Student: The target is a bacterial YopX protein domain-containing protein, with this sequence: MMKHLFIFNPNIWMGEGNVTLNMVEENLVFFTKWMVKKNDSAGNIQATQEIQIDGISENMKNELSFYDFTMKSFNVEMENLSIGKVIGYGIYDDKLIAWEFRDNGLNFEGYETYYLQKDGSYLMHAEYVTTDQFRTQIDGKIWITPKKKS

The starting design is a 72-residue minibinder: MEEPKTIKEAIKLFFQLMKSEELSEEEKKEVRKIFRKIWHPGILAPSGGNEKELEEAYRLLYIFYKIAEKRR

Backbone model:
């Protein structure tokens, strides 16, 4: 019986990865921290994601809400001070959590996938495409913060 | 300080501008609008189109830097 912990249980997740671009010769290393909070009384899941680009001391911060769950899908809302709110649609099964953001007037579309691994971590992959000229590929891994051993 | 030439340099400048006491809140809203042409921090992705659009966005951010410097 394999169950997702990411987003479905209150936990802290750390992660790292790379952003690669097809139109410019620049690769970025990032680190991320997810703080997933207890479900509210309506069953909604709130989370904060911090993102730090390697070499930059300041963090970017996203507030996320996952809601309207079915047995296989959900909605996601993400808010960031720089871009405001965007709304997306997600799916999940035994091994996968994924969501996408559709055109929100920002002239891009994209998706993120989190594939559950045997050790409980996730391999993260995302792709975002603006018009025909620009594609961003993101590959990384997230893992739960280890609990202190007795 | 020189005009940014990379996305990483633009991100550094963006944070500096957001922390500025010399820029008004309205000016900071404009800085965020410009930065969204470079980077979508909520989705870990650049948002710019081609290299020329990025260079123009870098120049616009730098203008706000110079304004803030002059007011200091």
């Amino acid at each position: 019986m394999m169950k997702h912990l990411f987003i479905f249980n209150p936990n802290i997740w750390m992660g790292e990865g790379n952003v690669t671009l097809n139109m410019v010769e620049e690769n970025l290393v990032f680190f991320t921290k997810w703080m997933v909070k207890k479900n509210d009384s309506a069953g909604n899941i709130q989370a904060t994601q911090e993102i730090q680009i390697d070499g930059i001391s300041e963090n970017m911060k996203n507030e996320l809400s996952f809601y309207d769950f079915t047995m296989k899908s959900f909605n996601v809302e993400m808010e960031n001070l720089s871009i405001g709110k965007v709304i997306g649609y997600g799916i999940y099964d035994d091994k996968l959590i994924a969501w996408e953001f559709r055109d929100n007037g920002l002239n891009f579309e994209g998706y993120e996938t989190y594939y559950l691994q045997k050790d409980g971590s996730y391999l993260m992959h995302a792709e975002y495409v603006t018009t025909d000229q620009f594609r961003t590929q993101i590959d990384g891994k997230i893992w739960i913060t280890p609990k202190k051993k007795s | 300080m020189e005009e940014p030439k990379t996305i990483k340099e633009a991100i550094k400048l963006f944070f500096q501008l957001m922390k500025s006491e010399e820029l008004s809140e309205e000016e900071k809203k404009e800085v965020r609008k410009i930065f969204r042409k470079i980077w979508h921090p909520g989705i870990l992705a650049p948002s710019g189109g081609n290299e020329k659009e990025l260079e123009e966005a870098y120049r616009l951010l730098y203008i706000f830097y110079k304004i803030a410097e002059k007011r200091r």

How does it sit on the target?

Tutor: It has no reliably predicted placement, so there are no starting contacts to describe. Every structure and binding outcome we discuss is computed rather than measured. Each mutant is built on, and compared with, the best design so far, which we call the template.

Student: What does P46F+G49F do to target engagement?

Tutor: It probably weakens it. Two binder loop residues become large aromatics, and the design still finds no definite pose, so no contacts explain the drop. The starting design remains the template.

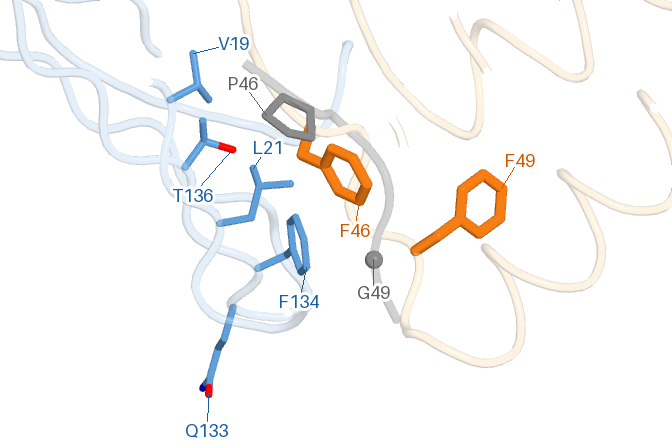
P46F+G49F near target L21, F134 and T136, with old side chains gray, new ones orange and target residues blue. Here and below, any dashes link polar atoms that lie close in one sampled model; the discussion ignores those that don't recur across predictions.

Student: Does the K8T+G49F mutant bind less well than the template?

Tutor: Yes, it is predicted to bind less well. The binder loses a positive charge in helix 1 and gains a loop aromatic. Its placement stays uncertain, and neither mutation can be blamed separately.

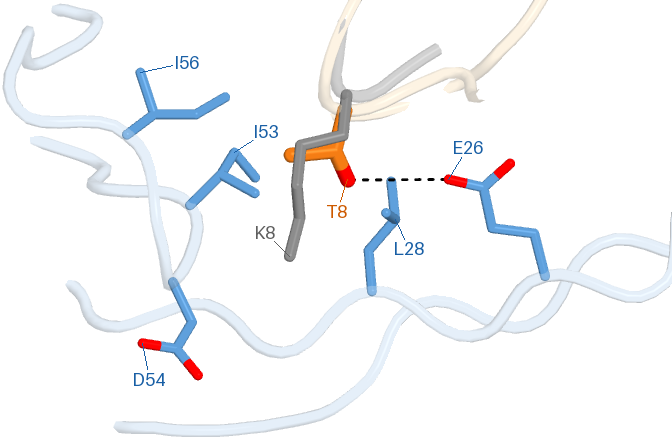
K8T beside target E26, L28, D54 and I56.

Student: Is binding better after E51L, or not?

Tutor: Better, by prediction. A definite pose emerges, with L51 in binder helix 3 resting against target M23 and F134. Leucine plausibly suits these nonpolar neighbours better than a charged glutamate does. E51L enters the template.

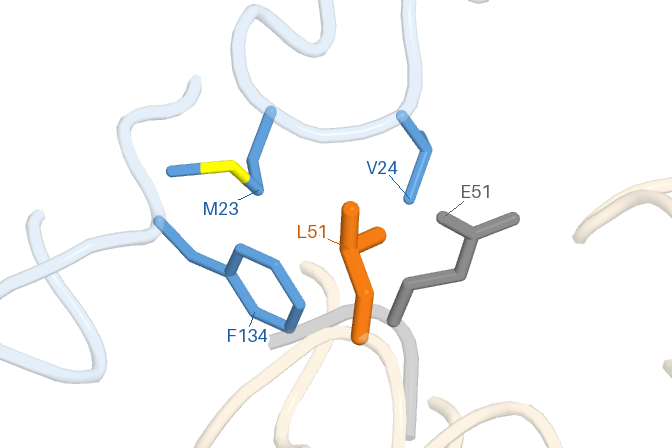
E51L with target M23, V24 and F134.

Student: Could K12Y+N50M weaken the interaction?

Tutor: Yes, it likely weakens it greatly. In the template, K12 of helix 1 lies against target I56, while loop residue N50 grazes target Q133 and F134. With both replaced by more hydrophobic residues, the pose becomes unreliable. Either mutation could be responsible.

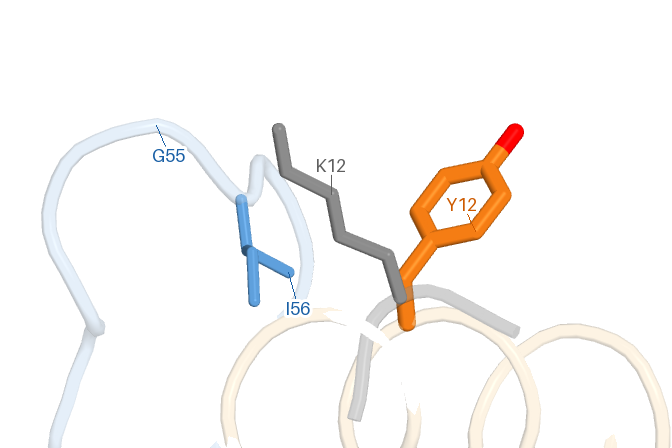
K12Y next to target G55 and I56.

Student: Which binds more tightly, the G49K mutant or the template?

Tutor: The template, as modelled. Binder G49 only brushes target T131 and Q133, whereas lysine packs against T131. Elsewhere, binder W39 gains target M60 and binder A45 gains target T136, but binder I7 and W39 both leave target L21. Those losses may outweigh the gains.

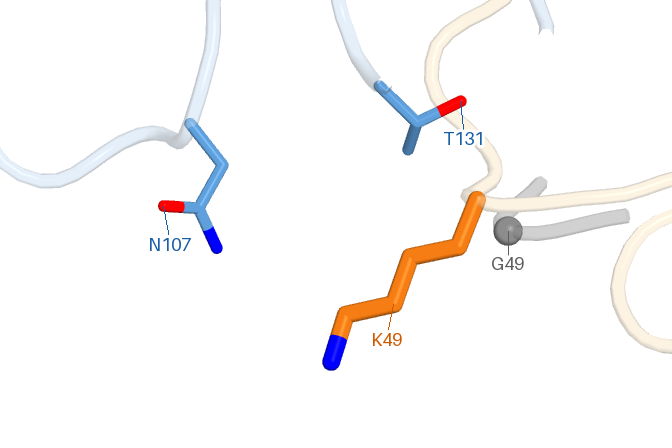
G49K alongside target N107 and T131.

Student: With P41V+P46N, does the binder become less sticky?

Tutor: Yes, it is predicted to be far less sticky. In the template's loop, P41 meets target M60 and S82, and P46 covers target L21 and F134 while its backbone hydrogen-bonds to target T130. The mutant has no dependable pose. The prolines may supply both stiffness and nonpolar surface, though their roles aren't separated here.

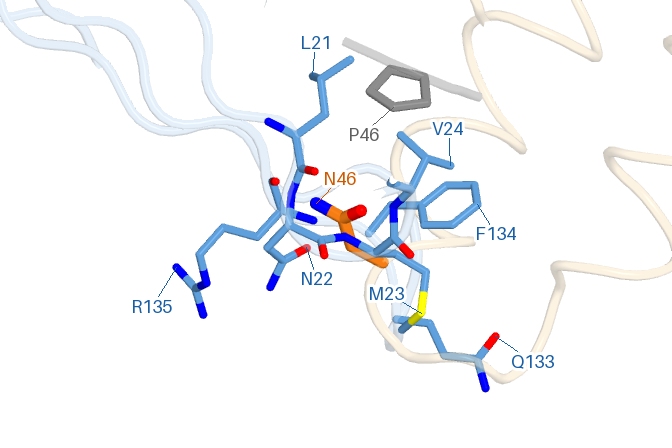
P46N laid onto the template's pose, near target L21, M23 and F134.

Student: What is the consequence of L44E+L51F for engagement?

Tutor: Probably much weaker engagement. Binder loop residue L44 sits among target V19, F30, I51 and I138, and binder L51 touches target M23 and F134. The mutant cannot be placed with confidence. Burying glutamate in that oily pocket is a likely cost, but the larger phenylalanine may contribute.

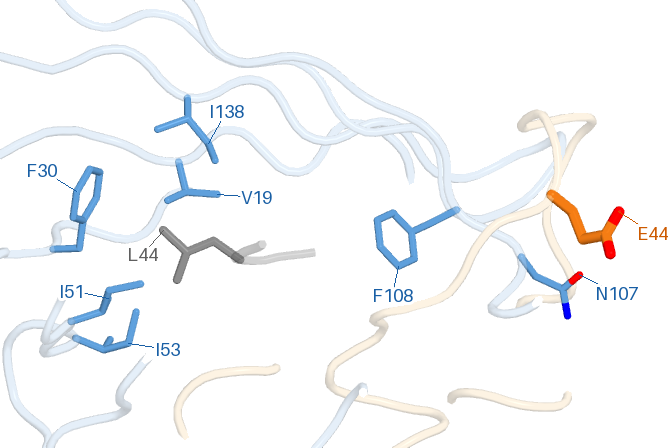
L44E overlaid on the template's pose, among target V19, F30, I51 and I138.

Student: Does the F15L mutant bind less well than the template?

Tutor: Yes, far less well in the prediction. F15, in binder helix 1, leans on target I56 and E58, and with leucine the pose is no longer clear. Leucine is also hydrophobic, so the ring's reach or flat shape seems to matter.

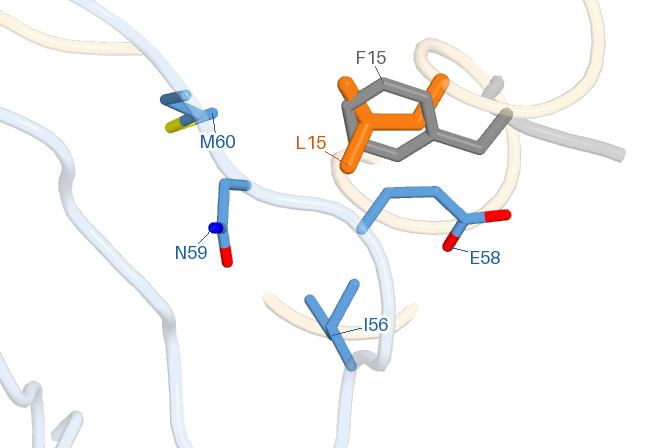
F15L facing target I56, E58 and M60.

Student: Is binding better after G49Y?

Tutor: No, it is computed to be worse. Glycine's faint contact with target T131 and Q133 becomes faint contact with T130 and D132. Binder A45 and P46 gain target T136, but binder I7 and W39 lose target L21, and the backbone bond from binder P46 to target T130 disappears. The ring appears to disturb the fit while adding little.

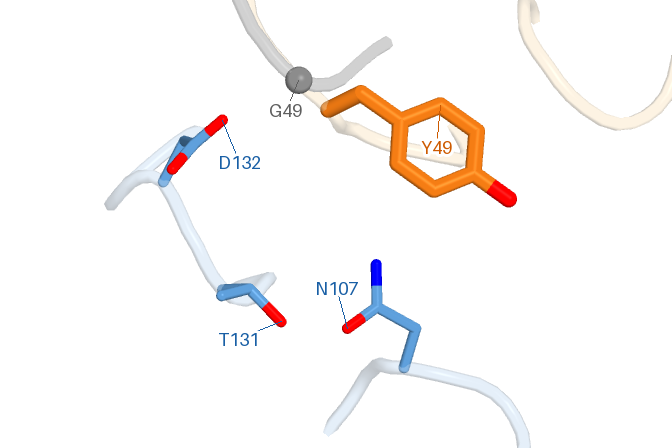
G49Y near target N107, T131 and D132.

Student: Could G48A weaken the interaction?

Tutor: Unlikely; it is expected to strengthen it. Binder G48 only skims target T131 and F134, while A48 forms a backbone hydrogen bond to target T130. Alanine is less flexible and may steady the loop. Binder I7 gains target L28, binder F15 gains target M60, and binder W39 trades target L21 for V19. Against that, binder L44 loses target V19, and binder G42 its bond to target N62. G48A joins E51L in the template.

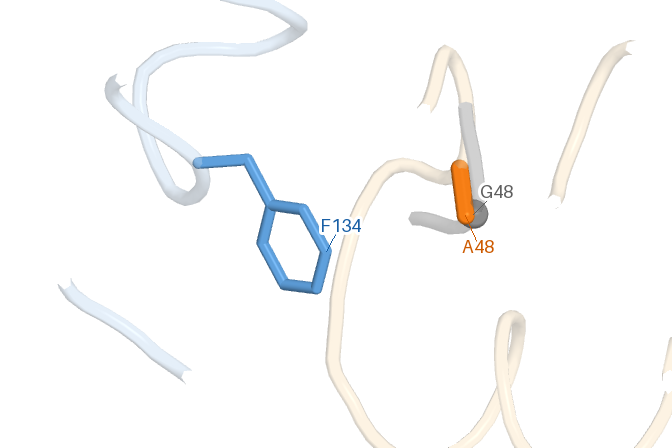
G48A beside target F134.

Student: Compare I7K+G42P with the template: which binds more tightly?

Tutor: The template, by a wide predicted margin. I7 in binder helix 1 nestles against target L21, E26 and L28, with a backbone bond to E26. Binder loop residue G42 lightly touches target N62, M78, N80 and E112. The mutant has no trustworthy pose, perhaps because lysine brings charge to the leucines, proline constrains the loop, or both.

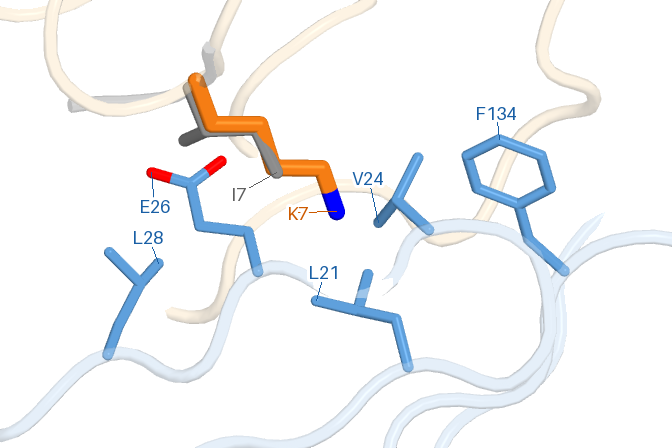
I7K laid onto the template's pose, near target L21, E26 and L28.

Student: Does S47L+G49K make the binder less sticky?

Tutor: No, it is predicted to become much stickier. Binder S47 hardly reaches target T130, whereas L47 packs against target L106 and F108, a natural hydrophobic match. Binder K49 replaces glycine's glancing contacts with a backbone bond to target T130 and packing against D132. Binder R32 also gains target S82, and binder G42 bonds to target N62 again. G49K alone is unfavourable on an earlier template, which points toward the leucine, but the background differs, so the credit stays shared. Both enter the template.

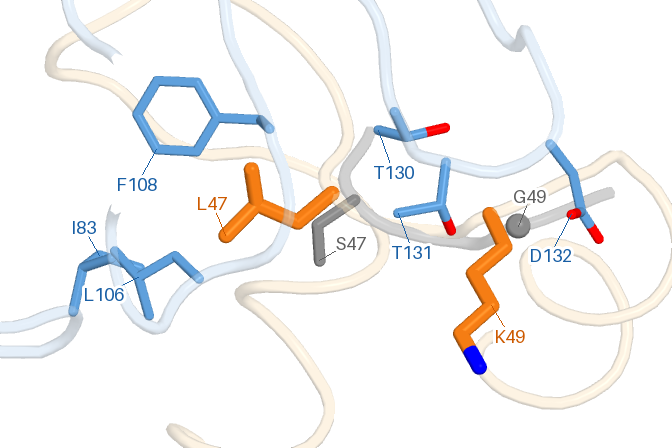
S47L+G49K with target L106, F108, T130 and D132.

Student: What would A48D do to engagement?

Tutor: Probably weaken it sharply. Binder A48 bonds through its backbone to target T130 and now rests on target F134. With aspartate, no convincing pose remains. A carboxylate is presumably a poor neighbour for that ring, and target D132 may repel it.

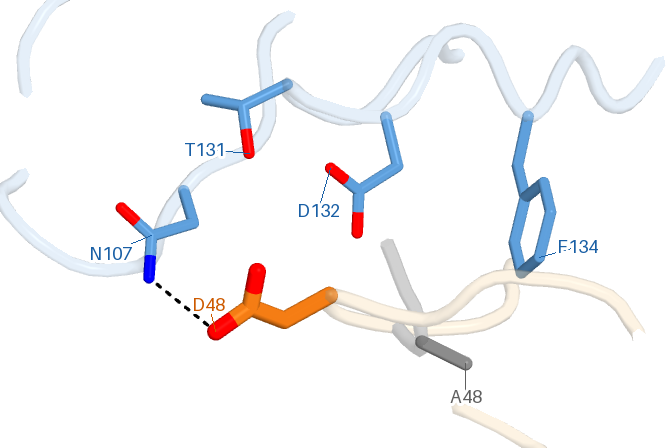
A48D near target T131, D132 and F134.

Student: Does the I43W mutant bind less well than the template?

Tutor: Yes, less well as modelled. Binder loop residue I43 contacts target F108 and Y128. Tryptophan keeps both and adds target M78, V86, F101 and L106, while binder A45 gains target F108. Yet binder A48 loses its bond to target T130, and binder I7 leaves target L21. The bulk may buy local contact at the expense of the wider fit.

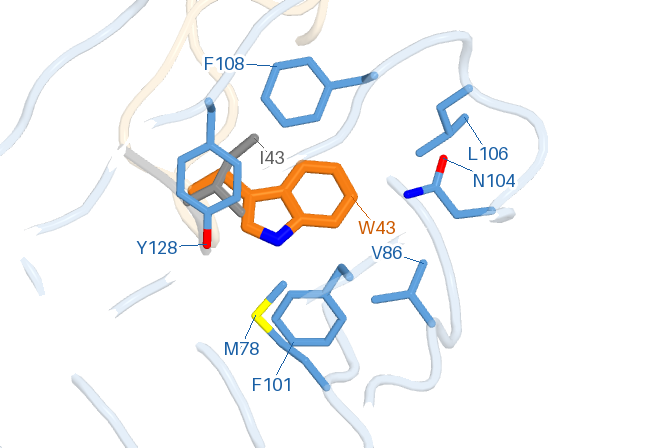
I43W among target M78, F101, F108 and Y128.

Student: Is binding better after L47Y, or not?

Tutor: Not better; the prediction is far worse. Tyrosine retains leucine's packing with target L106 and F108 and adds a hydrogen bond to the L106 backbone. However, binder I7, K8 and R32 lose their packing with target L21, L28 and S82, respectively. Accommodating the longer side chain may shift the helices.

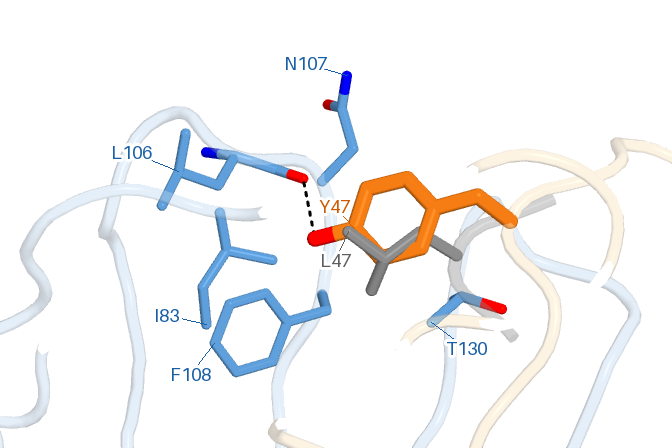
L47Y beside target L106, N107 and F108.

Student: Could P41L weaken the interaction?

Tutor: Yes, it likely weakens it severely. Binder P41 fits against target M60, N80 and I83, with a backbone bond to target N62. Leucine leaves the pose unresolved despite being nonpolar, suggesting that proline's compact ring or backbone restraint is needed.

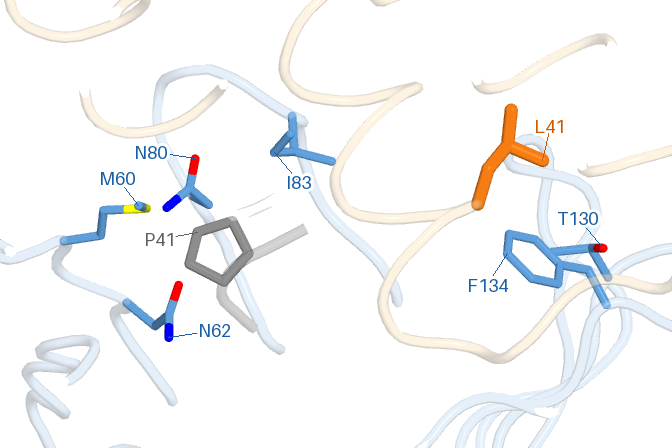
P41L overlaid on the template's pose, with target M60, N62, N80 and I83.

Student: Which binds more tightly, L44W or the template?

Tutor: The template is expected to, by far. Tryptophan keeps leucine's contacts with target F30, I51 and I138 and reaches T32 and M124, but binder G42 loses its backbone bond to target N62. The large ring may push the loop out of position, although the contacts only partly explain so big a drop.

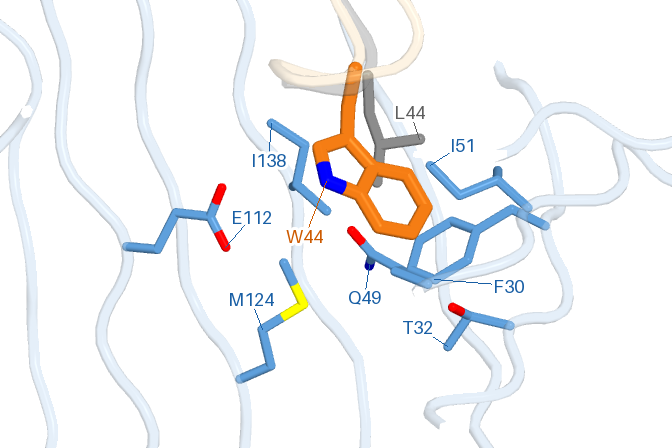
L44W among target F30, T32, I51, M124 and I138.

Student: With L47G, does the binder become less sticky?

Tutor: Yes, much less sticky by prediction. Glycine gives up target L106 and F108 and merely grazes T130. Binder I7, R32 and R36 lose packing with target L21, S82 and I83, respectively. New contacts, from binder R36 and P41 to target S82 and from binder L44 to target V19, apparently don't compensate. This single mutation supports an important role for the leucine.

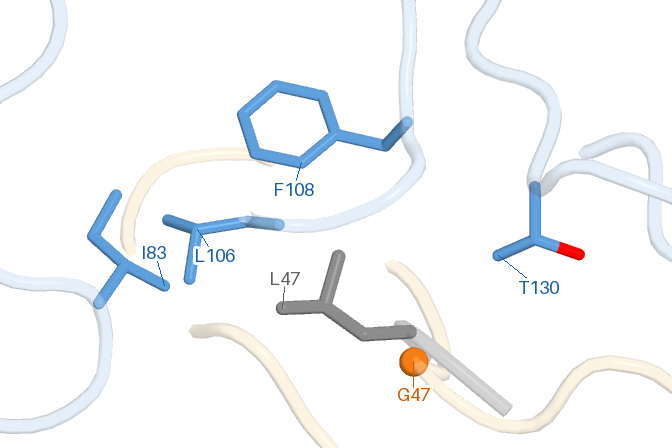
L47G near target L106, F108 and T130.

Student: What is the consequence of P41T+A45I for engagement?

Tutor: Probably far weaker engagement. Binder T41 keeps target M60 and hydrogen-bonds to N80, but lacks proline's contacts with target I83 and N62. In the same loop, I45 adds target F108 and Y128 to alanine's contact with T136. Binder I7, R32 and F35 lose target L21, S82 and M60, respectively. Losing proline is a reasonable suspect given P41L, but A45I isn't tested alone.

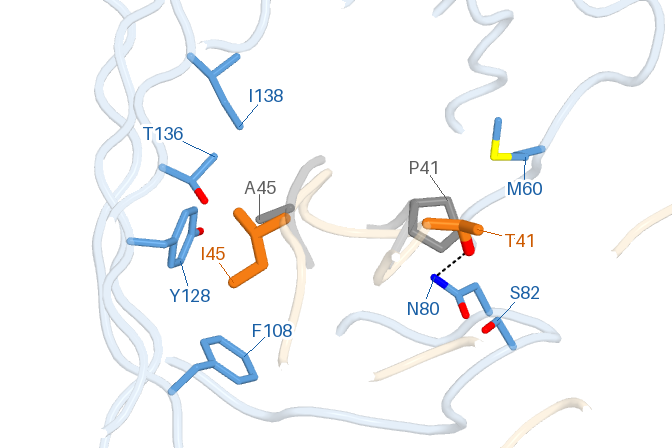
P41T+A45I with target M60, N80, F108, Y128 and T136.

Student: Which design is best overall?

Tutor: The one carrying S47L+G48A+G49K+E51L, which has a confidently modelled interface and is predicted to bind far better than the start: MEEPKTIKEAIKLFFQLMKSEELSEEEKKEVRKIFRKIWHPGILAPLAKNLKELEEAYRLLYIFYKIAEKRR

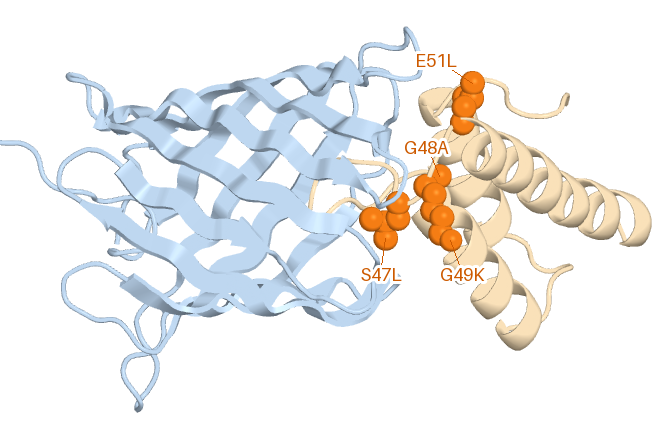
The final complex, with the target pale blue, the binder pale orange and side chains that differ from the start as orange spheres.

Student: So what does this target want from a binder?

Tutor: The predictions favor a well-shaped loop with small to medium nonpolar side chains. At binder position 41 they favor proline, against target M60, N80 and I83; at 43, isoleucine, against target F108 and Y128; at 44, leucine, among target F30, I51 and I138; and at 47, leucine, against target L106 and F108. Binder P46 and the small A48 cover target F134. Backbone hydrogen bonds fasten the loop, from binder P41 and G42 to target N62 and from binder A48 and K49 to target T130.

Around this, binder I7 meets target L21 and L28, the aromatic binder F15 meets target I56, E58 and M60, and binder W39 lies among target V19, L28, I53 and M60. Leucine is favored over glutamate at binder position 51, although it is not among the final contacts, where binder L54 touches target F134.

The predictions argue against charge at the nonpolar contacts, most directly at binder position 48, against replacing binder P41, and against shrinking binder F15 or L47. They also disfavor tryptophan at binder positions 43 and 44 and tyrosine at 47 and 49. In those mutants, extra bulk comes with lost contacts elsewhere, so the favored side chain is one that fills its own site while preserving the rest of the interface.